The binder covers a largely helical surface of a bacterial DUF2971 domain-containing protein, where hydrophobic side chains lie among lysines, arginines and acidic residues. It is a 78-residue minibinder that starts with its first and third helices against this surface and its N-terminal loop reaching beyond it. Every structure and binding effect described here is computed by a predictive model, and none is measured.

Target sequence: MTLYKFRSLQNKKDYGRIIDIIENGFYCNDFLGFNDMNEGVYINNRDNTNITFLEKQKYKICSFSGVKALNSELMWGHYANTGRGVAIEINVEDSSNIKEINYDTNDNLNTMEEILTNKSKEWDYEDEYRYLSTNDLANNKVKIGKITKVYFGTPYEQLRNYKEIRKNHNALKQYHKFRDILKETCNTKGISYEDFKFNV

Starting binder: FELPDFSPSDNYDDKQFAVILYNFAESFLEMFKDDPKKYKILKKKLKIIEKYIEAGDYEKAIDTAIEYLLLAAKLLQQ

In silico complex, binder last:
């Protein structure tokens, strides 16, 4: 199973976050760290909201994408800094705590796992998989497998005058600086890489 | 339905980033242990990073760690 994680690569701190992923694994957050306005508010007919909310807080959660997300402009836009970023490829070695998100939202949800693995169809472009565990994680980090490849975003590079655009655009110059540095990191670590291009 | 955010960002301060990059930089010294000249060049720069961390100048520590990583990559290509 192959999964992907999108990250920004705009500056030295973004580079540092990617190094931390390579060396120490992926950050998992609790339910309260997610940015959905109403995440954690679910009332079934048998439980009160406080019990369900406390049970959700016990989970450590980290989001990944399947292969369909690589061809989503929305994913590069939302999670890879409008293409000045990367998609990190993971060959999963331990899938025991990885769940595929269900986008068919008409069923009653009766377990915590069901609640945490269901999402509205509007989000199906994410092709989401979640690491879900109630175990404590050292430094809130999880390693699910081997990082095998880094795809680099190529914003505006299809344009004939791209070299001129790059020269006059500080954010693109900075991105190319850190893209080159991270490519050298990949070479040193034996991680393959390529510049991503949309198929269609 | 209530849906979690797809990709929460890690929230590190500058000290944490400096330490992460220092540890990564230090890990490269083993690759040069059979080349004393290159090892010594990198070790000196690693000590500079350490001194910036000890002084609390985490921005300079981060910048120097990135310079170290570029230098190490060039030395591997020789």
């Amino acid at each position: 199973m192959t999964l992907y994680k999108f990250r920004s690569l705009q500056n030295k701190k973004d580079y540092g976050r990617i190094i931390d992923i390579i060396e120490n694994g992926f950050y998992c957050n609790d339910f309260l760290g997610f940015n959905d306005m109403n995440e954690g508010v679910y009332i079934n007919n048998r439980d009160n909201t406080n019990i369900t909310f406390l049970e959700k807080q016990k989970y450590k959660i980290c989001s990944f994408s399947g292969v369909k997300a690589l061809n989503s402009e929305l994913m590069w836009g939302h999670y890879a800094n409008t293409g000045r970023g990367v998609a990190i490829e993971i060959n999963v070695e331990d899938s025991s705590n990885i769940k595929e998100i269900n986008y068919d939202t008409n069923d009653n949800l009766n377990t915590m796992e069901e609640i945490l693995t269901n999402k509205s169809k509007e989000w199906d472009y994410e092709d989401e998989y979640r690491y879900l565990s109630t175990n404590d994680l050292a430094n809130n980090k999880v390693k699910i497998g081997k990082i095998t490849k880094v795809y680099f975003g190529t914003p505006y590079e299809q344009l004939r005058n791209y070299k001129e655009i790059r020269k006059n655009h500080n954010a693109l110059k900075q991105y190319h600086k850190f893209r080159d540095i991270l490519k050298e990191t990949c070479n040193t670590k034996g991680i393959s890489y390529e510049d991503f291009k949309f198929n269609v | 339905f209530e849906l979690p955010d797809f990709s929460p960002s890690d929230n590190y301060d500058d000290k944490q980033f400096a330490v992460i990059l220092y540890n990564f930089a230090e890990s490269f010294l083993e690759m040069f242990k059979d080349d004393p000249k290159k090892y010594k060049i990198l070790k000196k720069k690693l000590k500079i990073i350490e001194k910036y961390i000890e002084a609390g100048d985490y921005e300079k520590a981060i910048d120097t760690a990135i310079e170290y990583l570029l230098l190490a990559a060039k030395l591997l290509q020789q």

Each candidate is made from, and compared with, the best design so far, which I call the parent.

## Candidate 1: positions 8 and 20

Changing proline 8 to glutamine and isoleucine 20 to leucine is predicted to loosen binding. In the parent, Pro8 in the loop rests on the target's Asn29, and Ile20 in helix 1 on its Asp20. The variant cannot be placed reliably, so there are no new contacts to read, and neither change can be blamed alone.

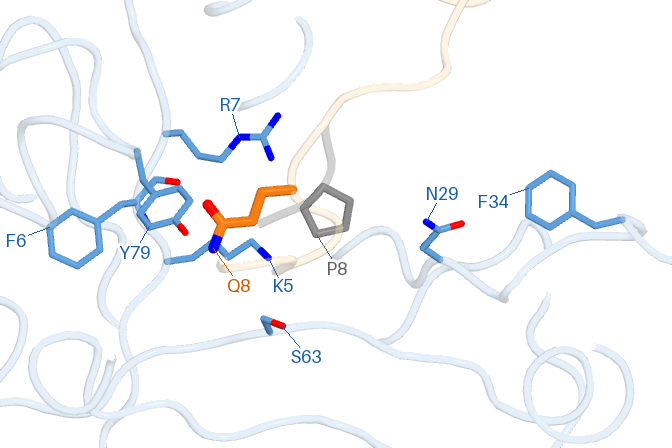
Proline 8 to glutamine, with the old side chain gray, the new one orange, and target residues including Arg7, Asn29 and Phe34 blue. Dashes in these pictures mark polar contacts in a single prediction; the description keeps to bonds found in a majority of the models.

## Candidate 2: position 63

With aspartate 63 changed to tyrosine, the modelled interaction is disfavoured. Asp63, in helix 3, forms a salt bridge with the target's Lys12. Losing that charge pair is a plausible cause, although the variant's placement is too uncertain to confirm it.

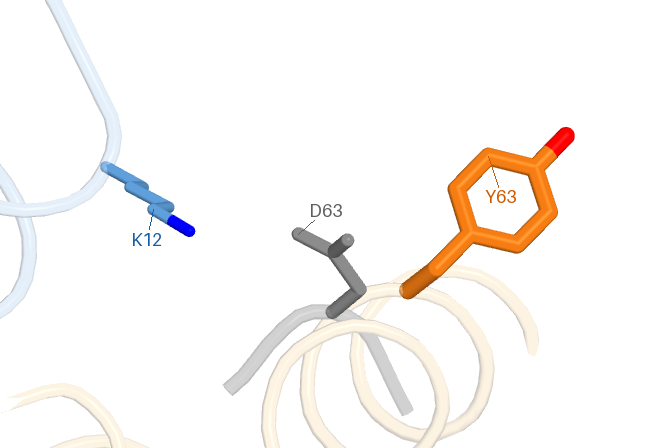
Aspartate 63 to tyrosine, beside the target's Lys12.

## Candidate 3: position 63

This variant changes aspartate 63 to glutamine, and predicted affinity decreases. Again no dependable binding arrangement emerges. Glutamine is smaller than tyrosine but also neutral, which points to the missing charge more than to bulk.

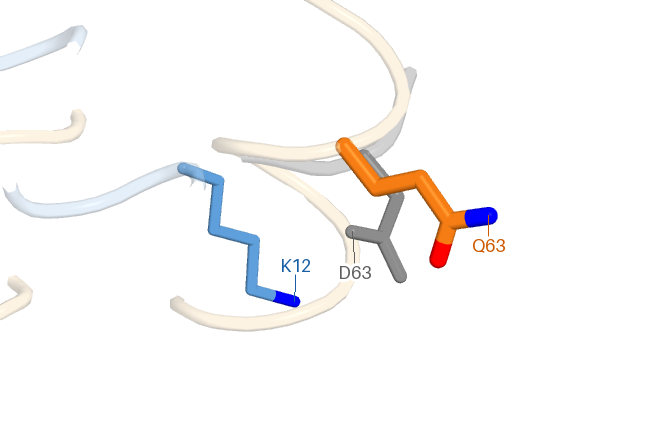
Aspartate 63 to glutamine near the target's Lys12, with the variant laid onto the parent's pose.

## Candidate 4: position 10

After changing aspartate 10 to glutamine, computed affinity stays about level. The loop's Asp10 pairs with the target's Lys141 but also sits near its negatively charged Asp20. Glutamine gives up both the attraction and the repulsion, which may cancel, and still touches the target's Tyr27. The starting design remains the parent.

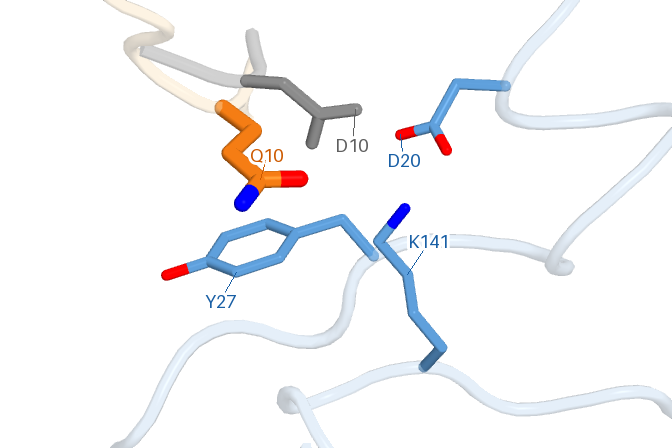
Aspartate 10 to glutamine, with the target's Asp20, Tyr27 and Lys141.

## Candidate 5: position 6

The predicted effect of changing phenylalanine 6 to asparagine is strongly positive, and this becomes the parent. The loop's Phe6 lies against the target's Ser63, Phe64, Met75, Tyr79, Glu126 and Glu128, whereas Asn6 only grazes its Asn29 and Gly33.

The binder shifts, and its Phe1 takes over the contacts with Ser63 and Phe64, adding a backbone hydrogen bond to the target's Asn35. The binder's Asp10 leaves its former neighbours. The gain may come from this rearranged loop, since asparagine itself does little at the interface.

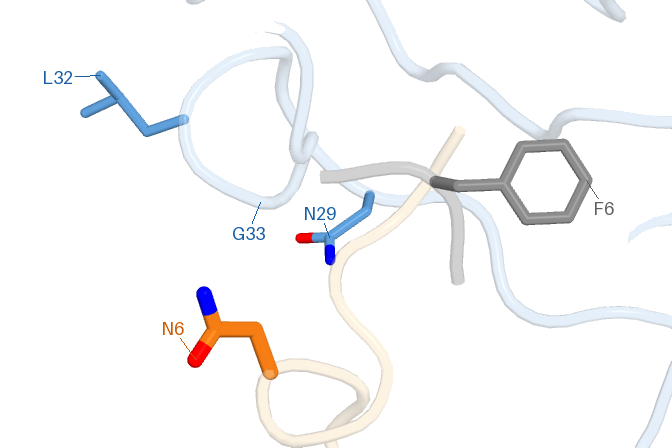
Phenylalanine 6 to asparagine near the target's Asn29, Leu32 and Gly33, with the old binder laid onto the new pose.

## Candidate 6: positions 20 and 21

Changing isoleucine 20 to leucine and leucine 21 to threonine gives much looser predicted binding. Leu20 keeps the contact with the target's Asp20 and adds its Gly16. Next along helix 1, Leu21 sits against the target's Tyr15 and Ile19, but the shorter, polar threonine finds no lasting partner. That lost hydrophobic contact seems the likelier cause, though neither change is tested alone.

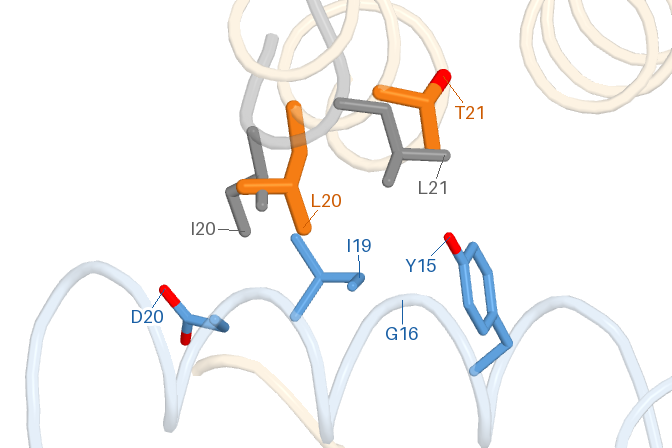
Isoleucine 20 to leucine and leucine 21 to threonine, with the target's Tyr15, Gly16, Ile19 and Asp20.

## Candidate 7: position 70

With leucine 70 changed to phenylalanine, the interaction is expected to be strongly disfavoured. Leu70, in helix 3, touches the target's Ile181 and Glu184. The ring keeps Ile181 but trades Glu184 for Lys177, while the binder's Ile66 moves from the target's Ile181 to Phe178. The extra bulk seems to disturb how the helices fit.

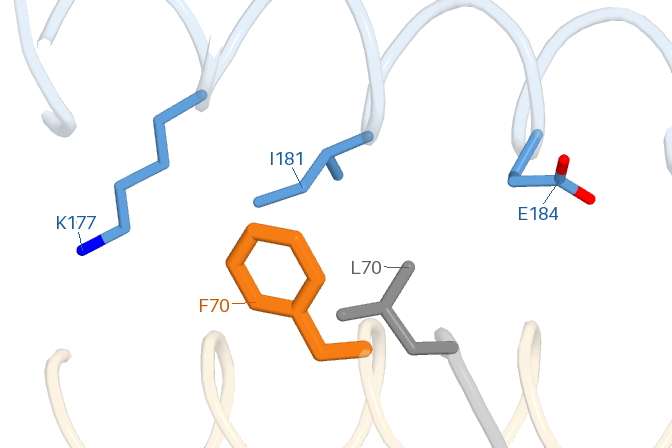
Leucine 70 to phenylalanine, with the target's Lys177, Ile181 and Glu184.

## Candidate 8: position 63

This variant changes aspartate 63 to proline, and modelled affinity falls steeply, with no trustworthy placement on the target. Proline cannot form the salt bridge to the target's Lys12. It also lacks a backbone amide hydrogen, so it may distort helix 3 as well.

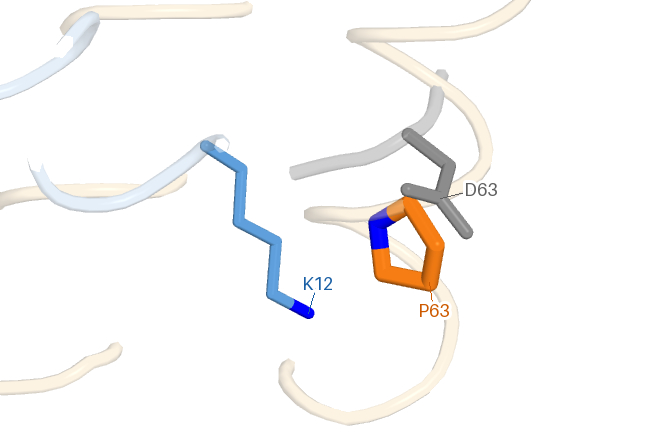
Aspartate 63 to proline, beside the target's Lys12.

## Candidate 9: position 17

After changing phenylalanine 17 to valine, predicted affinity rises, and the change is kept. In helix 1, Phe17 spans the target's Lys13, Gly16 and Arg17, while valine reaches only Lys13. The binder resettles, bringing its Leu21, Ile66 and Asp10 against the target's Gly16, Lys12 and Arg7 respectively, and Phe1 loses the contacts it had gained. A smaller side chain may let the helices seat better.

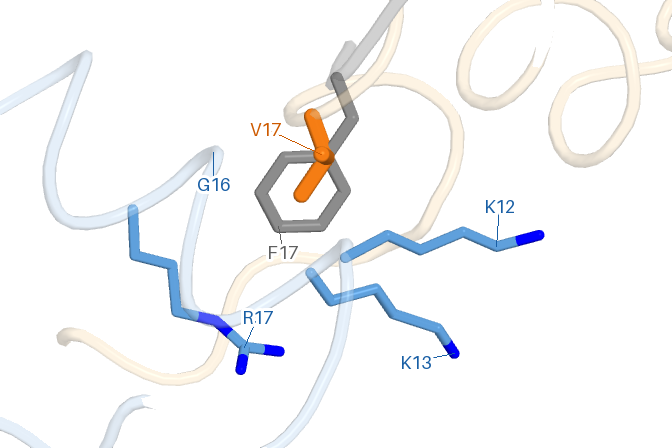
Phenylalanine 17 to valine, with the target's Lys12, Lys13, Gly16 and Arg17.

## Candidate 10: positions 24 and 69

The computed effect of changing phenylalanine 24 to tyrosine and leucine 69 to phenylalanine is strongly negative. Phe24, in helix 1, lies among the target's Ile19, Glu23, Thr185 and Lys189, and tyrosine loses the last of these. Position 69, in helix 3, touches the target's Tyr15 either way. Both changes add bulk, so crowding is plausible, but their shares cannot be separated.

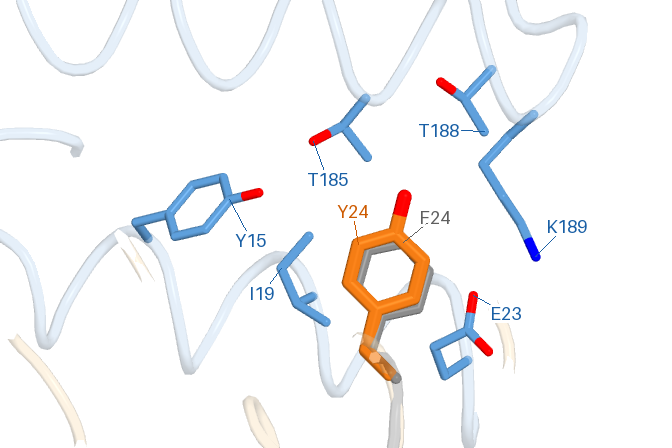
Phenylalanine 24 to tyrosine, with target residues including Ile19, Glu23, Thr185 and Lys189.

## Candidate 11: positions 13 and 77

Changing aspartate 13 to threonine and glutamine 77 to arginine is predicted to tighten binding, and both changes carry forward. Loop position 13 has no consistent target contact before or after. In helix 3, Gln77 only brushes the target's Glu184, whereas the longer, positive arginine forms a salt bridge with it. That is an appealing explanation, but the binder also shifts, and Thr13 could contribute indirectly.

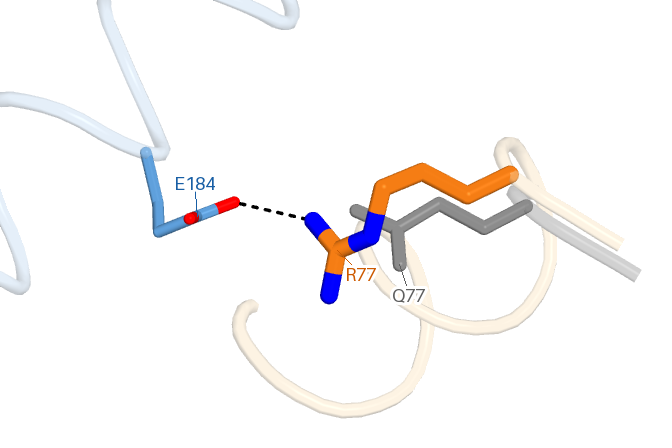
Glutamine 77 to arginine, beside the target's Glu184.

## Candidate 12: position 24

With phenylalanine 24 changed to lysine, the modelled interaction is heavily disfavoured. Lysine still touches the target's Ile19 and forms a salt bridge with its Glu23, but it loses Thr185 and puts positive charge near Lys189. The binder moves, pulling Leu21 off the target's Gly16 and Leu70 off its Glu184. The salt bridge apparently cannot make up for the ring's broad packing.

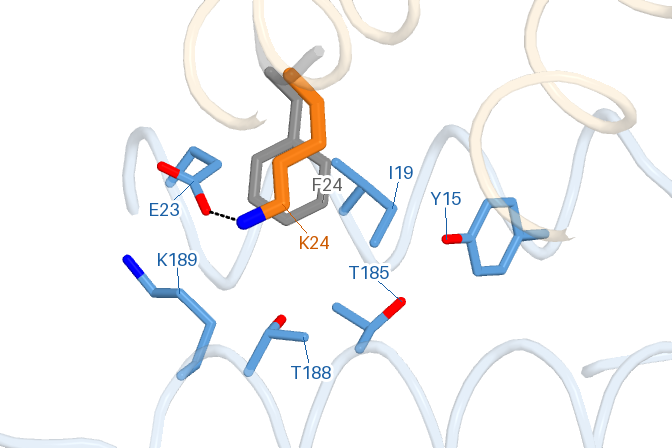
Phenylalanine 24 to lysine, with target residues including Ile19, Glu23 and Lys189.

## Candidate 13: position 69

This variant changes leucine 69 to valine, and predicted affinity increases, making it the parent. Leucine presses on the target's Tyr15, while valine only skims its Tyr15 and Thr185. The binder shifts, and its Ile20 loses contact with the target's Ile19. The contacts do not explain the gain, though valine may leave the helices more room.

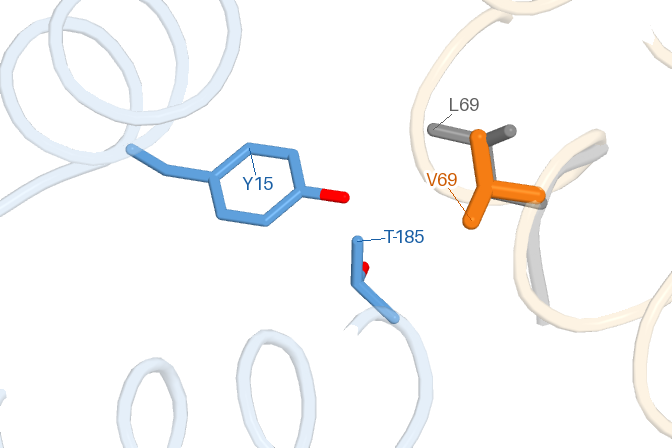
Leucine 69 to valine, with the target's Tyr15 and Thr185.

## Candidate 14: position 69

After changing valine 69 to phenylalanine, expected affinity sinks far below the parent's. The ring restores firm contact with the target's Tyr15, and the binder's Met31 and Leu76 now reach the target's Thr188, so added contact is no guarantee of a better fit. With valine ahead of both leucine and phenylalanine, space here seems limited.

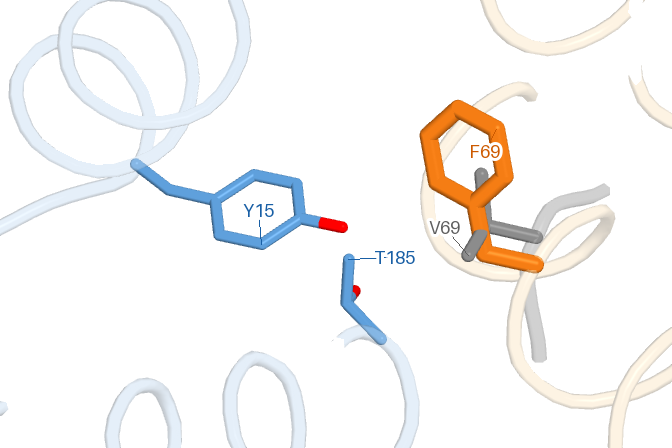
Valine 69 to phenylalanine, with the target's Tyr15 and Thr185.

## Candidate 15: position 17

The predicted effect of changing valine 17 to arginine is strongly negative. Like valine, arginine touches the target's Lys13, but it brings positive charge close to that lysine and to the target's Arg17. The binder's Asp14 loses its salt bridge to Lys13, and Leu21 and Ile66 lose the contacts gained with valine. Both repulsion and size probably contribute.

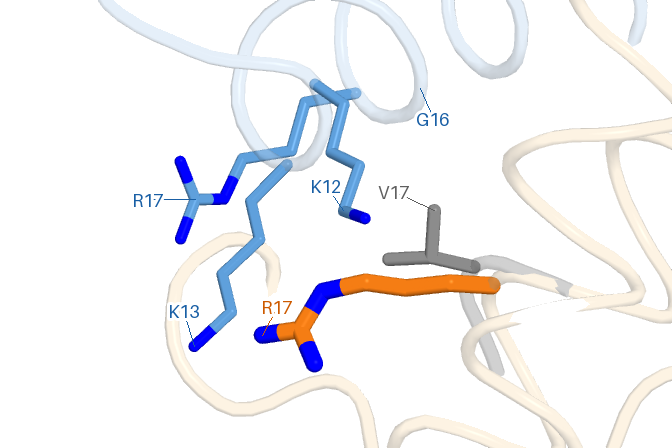
Valine 17 to arginine, with the target's Lys12, Lys13, Gly16 and Arg17.

## The resulting design

Candidate 13 is the best overall, with predicted binding far better than the start's. It carries Asn6, Thr13, Val17, Val69 and Arg77.

Final binder: FELPDNSPSDNYTDKQVAVILYNFAESFLEMFKDDPKKYKILKKKLKIIEKYIEAGDYEKAIDTAIEYVLLAAKLLRQ

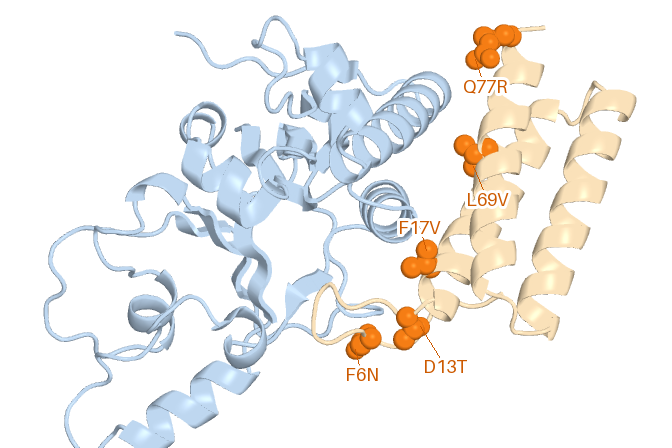
The whole final complex, with the target pale blue, the binder pale orange and side chains that differ from the start as orange spheres.

## What this target wants

The predictions favour a hydrophobic centre with matched charges around it. The binder's Leu21 and Phe24 cover the area around the target's Ile19, while Ile66 and Leu70 meet the target's Ile181. Beside these, binder positions 17 and 69 do best with compact valine, among the residues tried.

At one edge, the binder's acidic Glu59 and Asp63 pair with the target's Lys12, and Asp14 with its Lys13. Of these, only Asp63 is tested, and every replacement fares worse. At the other edge, Arg77 pairs with the target's Glu184, though its predicted benefit is seen only alongside Thr13. In the loop, asparagine is preferred to phenylalanine at position 6, and position 10 tolerates glutamine in the starting design.

The predictions argue against removing the charge at binder position 63, placing aromatic rings at 17, 69 or 70, or adding positive charge at 17 or 24. Threonine at 21 and tyrosine at 24 also look risky, though each is tried only together with another change.